# Nanobody variants against a bacterial ribonuclease P protein

The target was the ribonuclease P protein component from a Flavobacteriales bacterium: MATFRKHEHLCRRLLIQEVFTTGRAVHDHPFKLVGKKLALPTVAPAQVAFSVPKRGMKRAVDRNRIKRLMREAYRQNKPNLYERLGTEGLQYAWLLIYQGKAGITYSEVEQKISRSLDRWMKEHG

The starting binder was a nanobody (VHH): EVQLLESGGGEVQPGGSLRLSCAASGFLSNIFRESWYRQAPGKQREWVSVIASRGGTRYAESVKGRFTISRDNAKNTLYLQMSSLRAEDTAVYYCAKAVLTSRGEYREYWGQGTLVTVKP

Structure prediction before any mutation:
Amino acid sequence: MATFRKHEHLCRRLLIQEVFTTGRAVHDHPFKLVGKKLALPTVAPAQVAFSVPKRGMKRAVDRNRIKRLMREAYRQNKPNLYERLGTEGLQYAWLLIYQGKAGITYSEVEQKISRSLDRWMKEHG
Amino acid sequence: EVQLLESGGGEVQPGGSLRLSCAASGFLSNIFRESWYRQAPGKQREWVSVIASRGGTRYAESVKGRFTISRDNAKNTLYLQMSSLRAEDTAVYYCAKAVLTSRGEYREYWGQGTLVTVKP
């Protein structure tokens, strides 16, 4: 079973700010993926944070549902992603931002996240 | 569970050399990344070097050309050869190993650290 462990979560405030302000972005509405190659405080090849801004989605239950979908989609994509990342010894930080409405399906979330990570790696990896 | 144990730390004069070792208390399969980190007094832990499963190595700029990471697969042991040591290399050095199974199970293992002191 695929996992998403604490050490794989981007949670340091200054690191998140650095990714957001100086990272490279891929856009695939309703998602924005911002990322940067940089050293991480853990041995993980990547750390990711999931964001669903309040201004676009007022109800916490809806935001939490979307975050769960995003986390699950990332978890399922992770084995292929890590195999690709593990060949060069580099580390990556990503901020995945959802800017859409509450009704998105898991299938669309999974498709868009998979494509966003692939595009980011091809364009900026 | 499996634990990592660093060894080889100690006191050394500037310009000196040390070799750190990292052994596991048991067998670890599916290791895909192995790394050294260090933490100087009053500072955050920082990455030093990594060796990936396919052999690629990378180093922090501050140690590049002076430190060499390597692995002995027969002994399942990770090494850090440190040369041309400087006072700023004084820190507790940690090894870390990441395991990823084909089913996507990820685990990290960390040692307790070994102290390296470069005397003025």
């Amino acid at each position: 079973m695929a996992t998403f462990r604490k050490h794989e979560h981007l949670c340091r405030r200054l690191l998140i700010q650095e990714v957001f302000t100086t990272g490279r972005a891929v856009h695939d509405h309703p998602f924005k993926l911002v990322g940067k190659k940089l050293a991480l405080p853990t041995v993980a090849p990547a750390q990711v944070a999931f964001s669903v801004p309040k201004r676009g989605m007022k109800r916490a239950v809806d935001r939490n549902r979307i975050k769960r979908l995003m986390r699950e989609a990332y978890r399922q994509n992770k084995p292929n992603l890590y195999e690709r990342l593990g060949t060069e010894g580099l580390q990556y930080a990503w901020l995945l931002i959802y800017q859409g409405k509450a009704g998105i399906t898991y299938s669309e979330v999974e498709q868009k996240i998979s494509r966003s990570l692939d595009r980011w790696m091809k364009e900026h990896g | 569970e499996v634990q990592l144990l660093e060894s080889g730390g100690g006191e050394v004069q500037p310009g000196g050399s040390l070799r750190l070792s990292c052994a596991a208390s048991g067998f670890l399969s599916n290791i895909f990344r192995e790394s050294w980190y260090r933490q100087a007094p009053g500072k955050q832990r920082e990455w030093v070097s990594v060796i990936a499963s396919r052999g690629g190595t990378r180093y922090a700029e501050s140690v590049k050309g002076r430190f060499t990471i390597s692995r002995d697969n027969a002994k399942n042991t990770l090494y850090l050869q440190m040369s041309s040591l400087r006072a700023e290399d004084t820190a507790v050095y940690y090894c870390a190993k990441a395991v990823l199974t084909s089913r996507g199970e990820y685990r990290e293992y960390w040692g307790q650290g070994t102290l390296v002191t470069v005397k003025p």

The site combined three stretches of the target: the N-terminal region up to Arg12, the loop from Ala39 to Pro45, and a helix bearing Tyr82 with the loop that follows it. The binder's CDR3 lay across all three, CDR1 and CDR2 approached the loop around target Gly89, and framework residues met the Ala39 to Pro45 loop. Numbering is sequential along each chain and follows no antibody scheme. All structures and binding effects were computed, and none was measured.

## 1. F32L/E105Q

Binder Phe32, in CDR1, rested against target Pro45 and Tyr82, and Glu105, in CDR3, against target Thr3. The mutant came out ahead in the prediction and became the best design so far.

Leu32 retained only the Tyr82 contact, and Gln105 had no steady partner. Binder Ser53 gained hydrogen bonding to the target Gly86 backbone, while bonds to the target Ala2 and Leu40 backbones lapsed. Neither substitution could be credited separately.

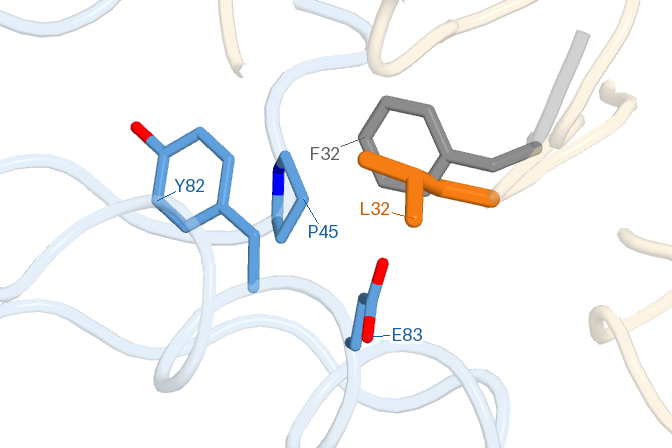
F32L is shown with the old side chain in gray, the new one in orange, and target Pro45, Tyr82 and Glu83 in blue. Throughout, dashed lines are the polar contacts of just the one model drawn; some don't hold up in repeat predictions, and the text doesn't count them.

## 2. L100M/Y106A

In CDR3, Leu100 touched target Pro79. Binder Tyr106 lay against target Glu8, Ala44, Pro45 and Tyr82 and hydrogen-bonded to the Ala44 backbone. The predicted loss was large, and both substitutions were dropped.

No reliable complex was obtained. Removing a ring that bridged all three target stretches was a plausible cause, although Met100 may have contributed.

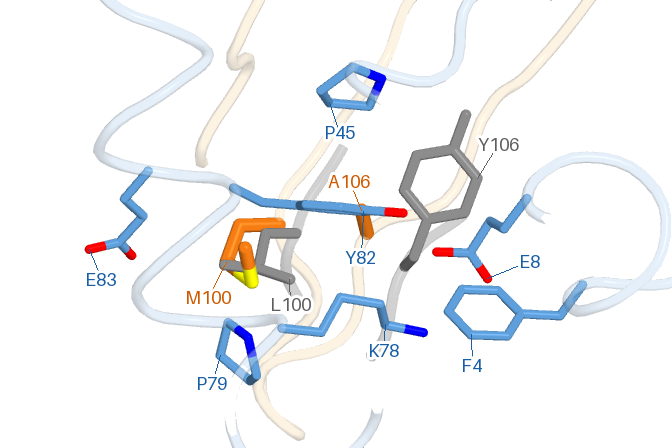
L100M/Y106A is overlaid on the earlier design's pose, near target Glu8, Pro45, Pro79 and Tyr82.

## 3. A52M/Y106T

Ala52, in CDR2, grazed target Gly86 through Gly89, while binder Tyr106 held the bridging position just described. This pair was predicted to diminish binding sharply and was not kept.

The binder could not be placed with confidence. Threonine probably lacked the reach of tyrosine, and methionine may have crowded the target loop.

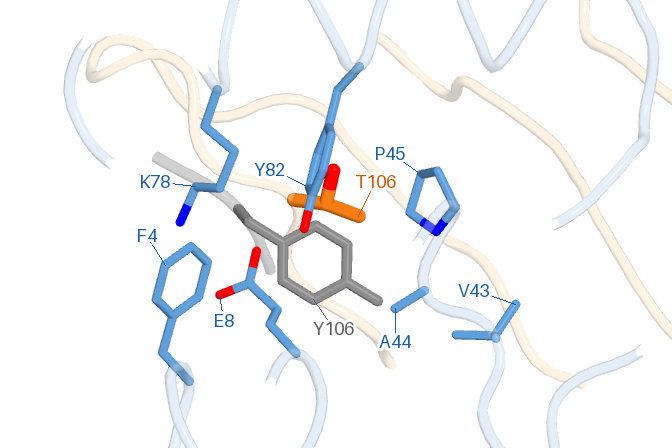
Y106T is overlaid on the earlier design's pose, near target Glu8, Ala44, Pro45 and Tyr82.

## 4. L32D

Binder Leu32 leaned on target Tyr82. The predicted effect of aspartate was positive, and it was carried forward.

Asp32 only brushed target Pro45 and Gly86. Binder Gly104 gained backbone hydrogen bonds to target Thr3 and Lys78, binder Arg33 shifted its contacts, and binder Ser53 lost its main-chain bond to Gly86. Hydrophobic packing at position 32 thus appeared dispensable.

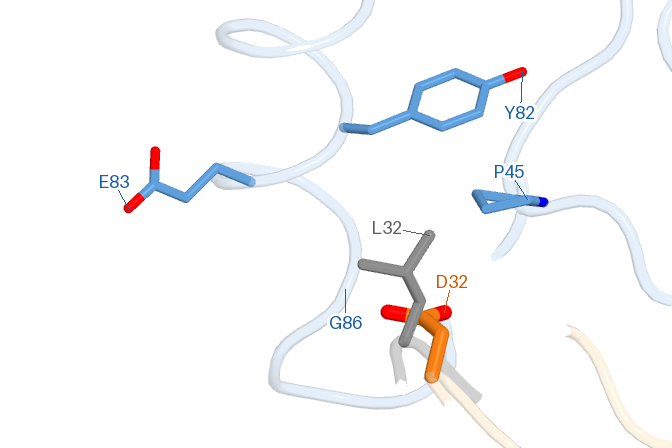
L32D is shown beside target Pro45, Tyr82 and Gly86.

## 5. R33S

Arg33, in CDR1, lay along target Val43, Pro45 and Gly89 and hydrogen-bonded to the backbone of Gly89 and Leu90. Serine was expected to hurt binding severely, so arginine stayed.

The mutant had no dependable binding pose. Arginine can span both target loops and donate hydrogen bonds to exposed carbonyls, and serine was probably too short to do so.

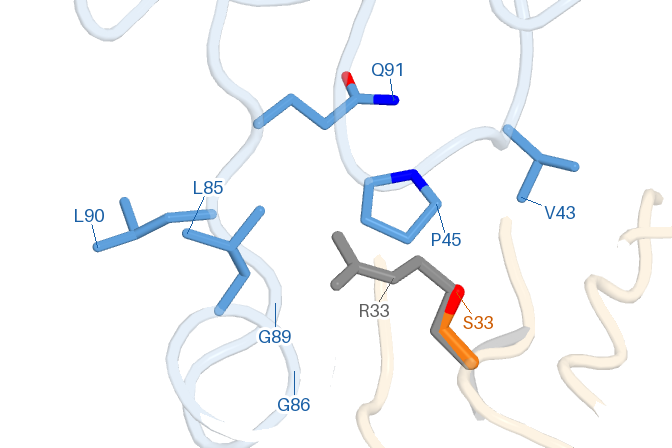
R33S is shown with target Val43, Pro45, Gly89 and Leu90.

## 6. Y106L

Binder Tyr106 now contacted target Arg5, Glu8, Ala44 and Pro45. Its hydroxyl bonded to the Ala44 backbone, and its own backbone to target Thr3 and Arg5. Leucine came out about level in the prediction, and tyrosine was retained.

Leu106 nestled against target His7, Glu8, Ala44, Pro45 and Tyr82 without those hydrogen bonds. Binder Glu108 traded its bond to His7 for bonds to target Thr42 and Val43. A bulky nonpolar side chain could apparently stand in for the ring.

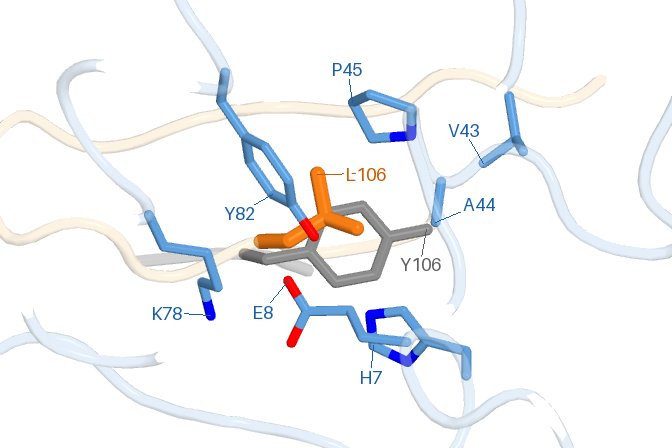
Y106L is shown among target His7, Glu8, Ala44, Pro45 and Tyr82.

## 7. S35R

Binder Ser35 made only marginal contact with target Val43. Arginine brought a large predicted loss and was discarded.

No trustworthy complex emerged. The space beside Val43 probably could not accommodate a long, charged side chain, so a light contact need not mean spare room.

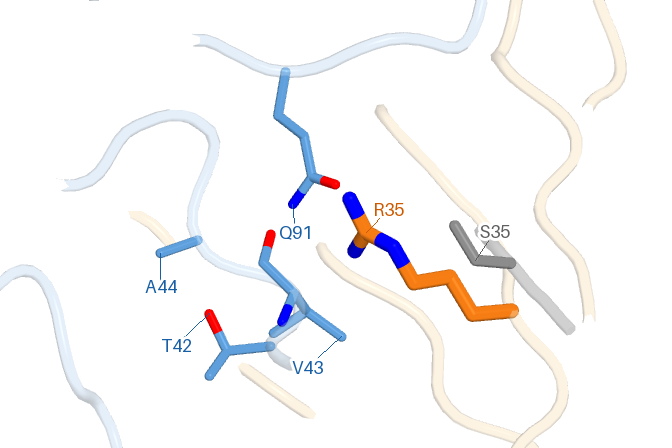
S35R is shown near target Thr42, Val43, Ala44 and Gln91.

## 8. Y106K

Binder Tyr106 still sat between the target's N-terminal region and its Ala44 and Pro45. The lysine mutant fell far behind in the prediction and was set aside.

Its placement on the target was uncertain. Since leucine had been tolerated, the likely problem was a flexible, charged group in a partly nonpolar niche near target Arg5.

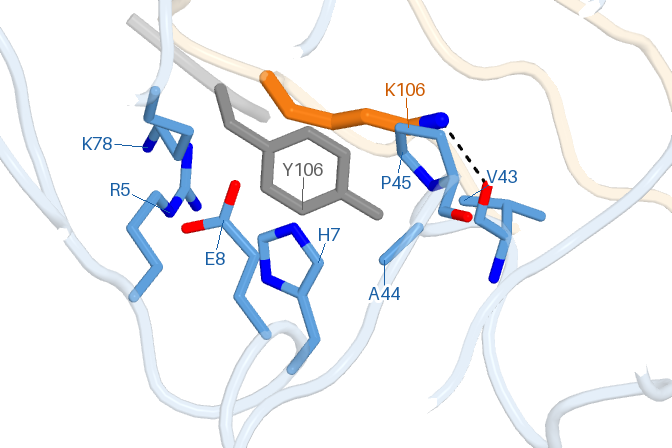
Y106K is shown with target Arg5, Glu8, Ala44 and Pro45.

## 9. E108D

Glu108, in CDR3, hydrogen-bonded to target His7 and rested against His7 and Val43. Aspartate was predicted to boost binding and joined the best design so far.

Asp108 made the same contacts, so these did not explain the gain. A shorter side chain may give up less freedom when it holds its carboxylate against the histidine.

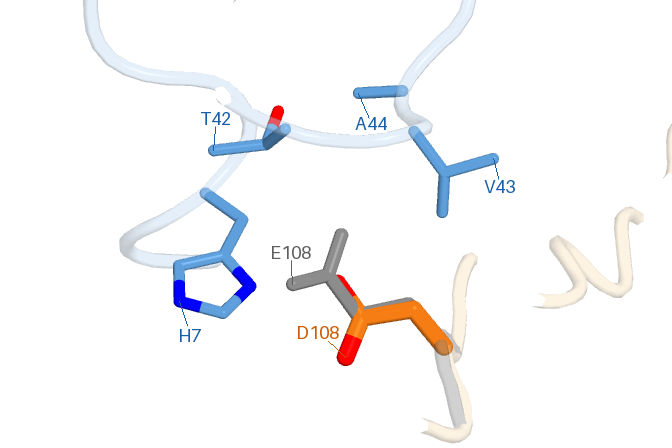
E108D is shown beside target His7 and Val43.

## 10. G56N/L100V

Gly56, in CDR2, scarcely reached target Glu88, and binder Leu100 now lay on target Pro45 and Tyr82. The pair was expected to help, and both substitutions were carried forward.

Asn56 settled against Glu88 and hydrogen-bonded to its backbone, while Val100 kept only the Tyr82 contact. The added polar contact and the more compact hydrophobic residue were both plausible contributors, but neither was tested alone.

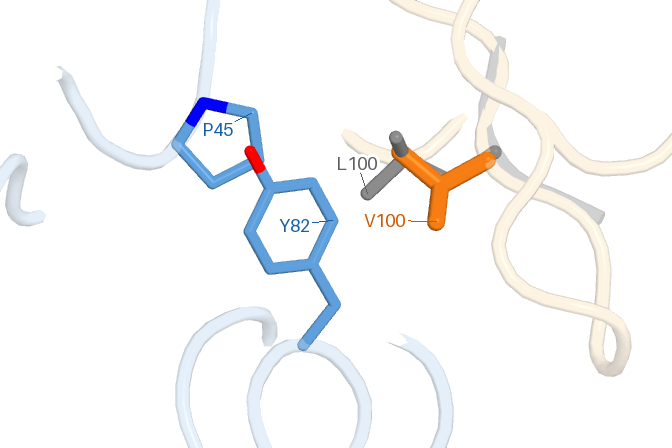
L100V is shown against target Pro45 and Tyr82.

## 11. A52H/R107Q

Binder Ala52 skimmed target Gly86 through Gly89, and binder Arg107 sat near the like charge of target Arg5. The predicted effect was strongly negative, and neither substitution was kept.

No reliable pose was found. Glutamine should have eased charge repulsion, which suggested crowding by His52, although a useful role for Arg107 could not be excluded.

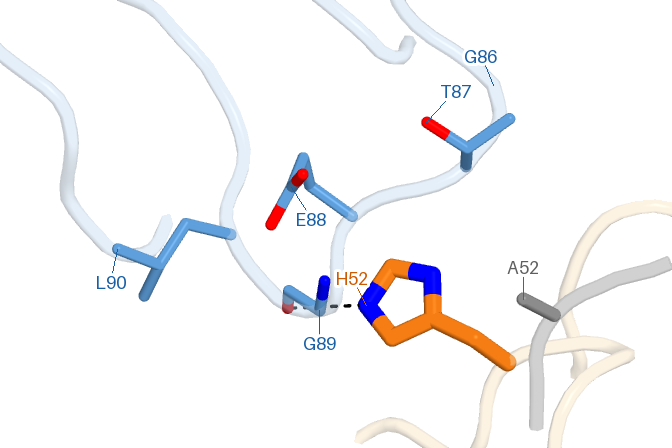
A52H is shown beside target Gly86 through Leu90.

## 12. Y106N

Binder Tyr106 was lodged against target Arg5, Glu8, Ala44 and Pro45. Asparagine was predicted to diminish binding greatly, leaving the best design so far unchanged.

The complex could not be modelled with confidence. Asparagine is uncharged and forms hydrogen bonds, yet fared far worse than the similarly sized leucine, which pointed to a need for nonpolar surface.

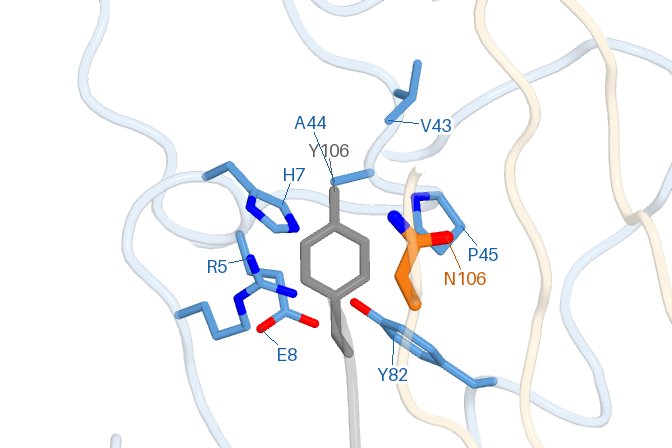
Y106N is shown among target Arg5, Glu8, Ala44 and Pro45.

## 13. D32S

Binder Asp32 lightly touched target Pro45 and Gly86. Serine came out behind in the prediction, so aspartate remained.

Ser32 made the same glancing contacts. Elsewhere, hydrogen bonds formed to target Arg12 and Glu88, and binder Trp110 lost contact with target Val43. These shifts gave no clear explanation, though a negative charge may have suited this generally basic target.

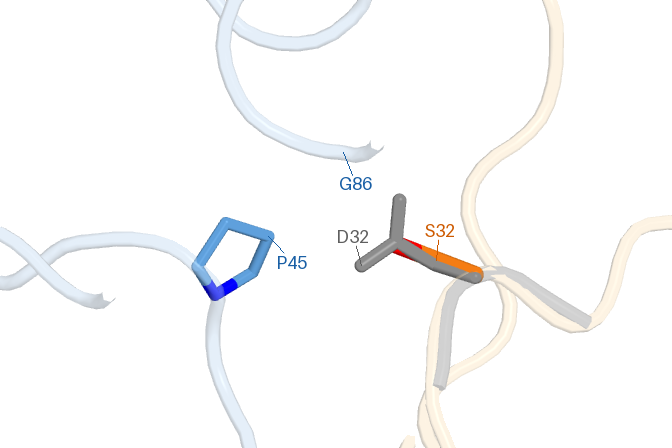
D32S is shown near target Pro45 and Gly86.

## 14. Q105Y/Y106N

Binder Gln105 by now rested on target Thr3, and binder Tyr106 filled its niche beside target Ala44 and Pro45. The mutant showed a large predicted loss and was dropped.

Its binding pose was unresolved. Y106N alone had produced such a loss, and an aromatic ring at the neighbouring position evidently did not compensate.

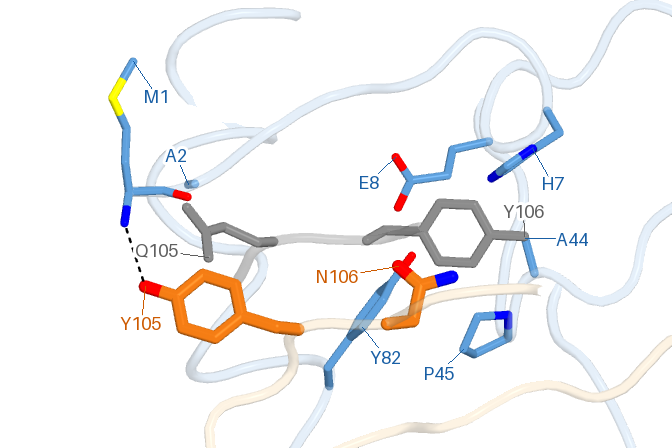
Q105Y/Y106N is shown with target Met1, Ala2, Glu8, Ala44 and Pro45.

## 15. K97I

Lys97, at the base of CDR3, had only a faint contact with target Val43. The predicted effect of isoleucine was about neutral, and lysine was kept.

Ile97 was equally peripheral, and binder Arg58 gained a hydrogen bond to the target Glu88 backbone. The side chain at position 97 probably contributed little to the interface.

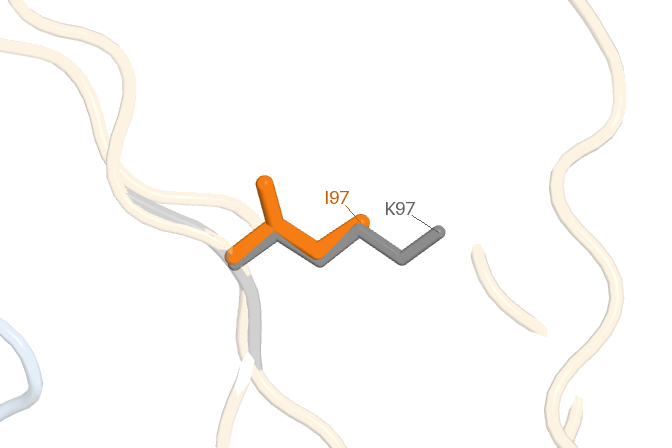
K97I is shown with no target residue close enough to be drawn.

## 16. V100W

Binder Val100 sat against target Tyr82. Tryptophan was expected to hurt binding substantially and was not adopted.

Trp100 still met Tyr82, and binder Arg54 gained a salt bridge to target Glu88. However, binder Arg33 lost its contact with target Val43 and its bond to the Gly89 backbone, and binder Tyr37 lost its bond to target Leu40. The large ring may have shifted the binder, at a cost the new contacts did not repay.

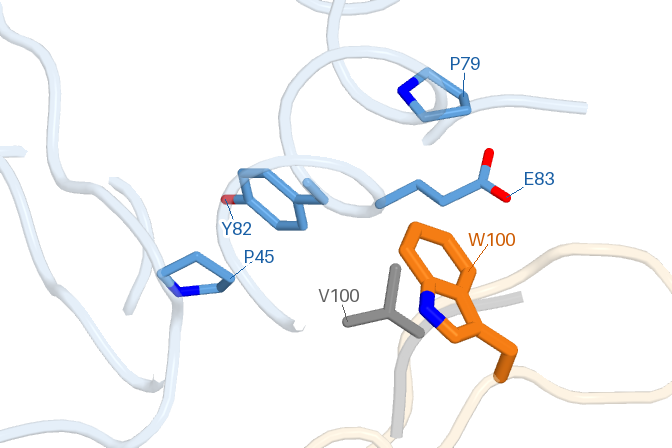
V100W is shown beside target Pro45, Pro79 and Tyr82.

## 17. A98F/Y106R

Binder Ala98 abutted target Val43, and binder Tyr106 contacted target Arg5, Glu8, Ala44 and Pro45. The mutant came out far behind in the prediction and was discarded.

No credible complex was obtained. Phenylalanine may have collided with Val43, and arginine probably shared the drawbacks of lysine at position 106, but the effects were not separated.

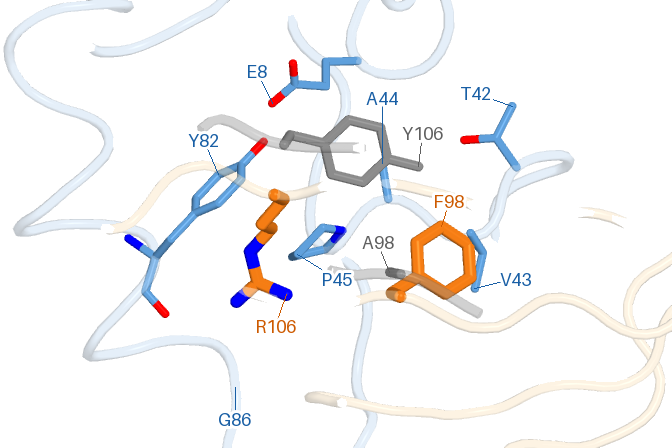
A98F/Y106R is overlaid on the earlier design's pose, near target Glu8, Val43, Ala44 and Pro45.

## The final design and the target's preferences

The best design overall was mutant 10, which carried F32D/G56N/L100V/E105Q/E108D and came out far ahead of the start in the prediction, with a confidently modelled interface.

Its sequence was: EVQLLESGGGEVQPGGSLRLSCAASGFLSNIDRESWYRQAPGKQREWVSVIASRGNTRYAESVKGRFTISRDNAKNTLYLQMSSLRAEDTAVYYCAKAVVTSRGQYRDYWGQGTLVTVKP

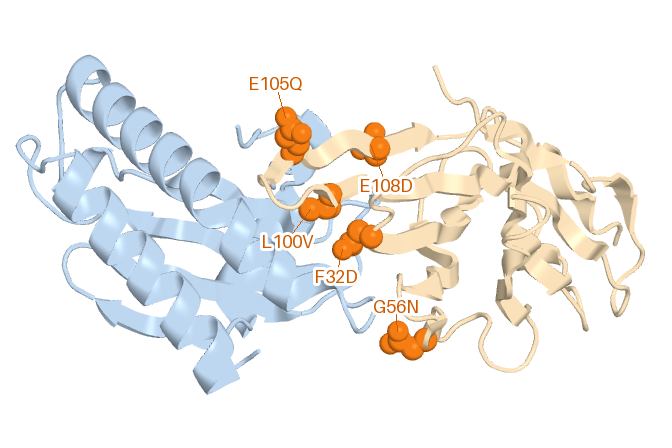
The whole final complex is shown with the target in pale blue, the binder in pale orange, and side chains that differ from the start as orange spheres.

The predictions favored a binder anchored by Arg33 and Tyr106, each linking separate stretches of the target. Position 33 appeared to need a long hydrogen-bond donor, and position 106 a bulky, largely nonpolar side chain such as tyrosine or leucine. In the model, binder framework residues Tyr37, Arg45, Trp47 and Trp110 also held the target's Ala39 to Pro45 loop, and the CDR3 backbone paired with its N-terminus.

Around these anchors, the predictions favored compact binder residues: aspartate at 32, aspartate at 108 facing target His7, and Asn56 together with Val100. They disfavored serine at 33, lysine or asparagine at 106, arginine at 35 and tryptophan at 100. Enlarging binder Ala52 or Ala98 also looked risky, although each was changed only alongside another substitution.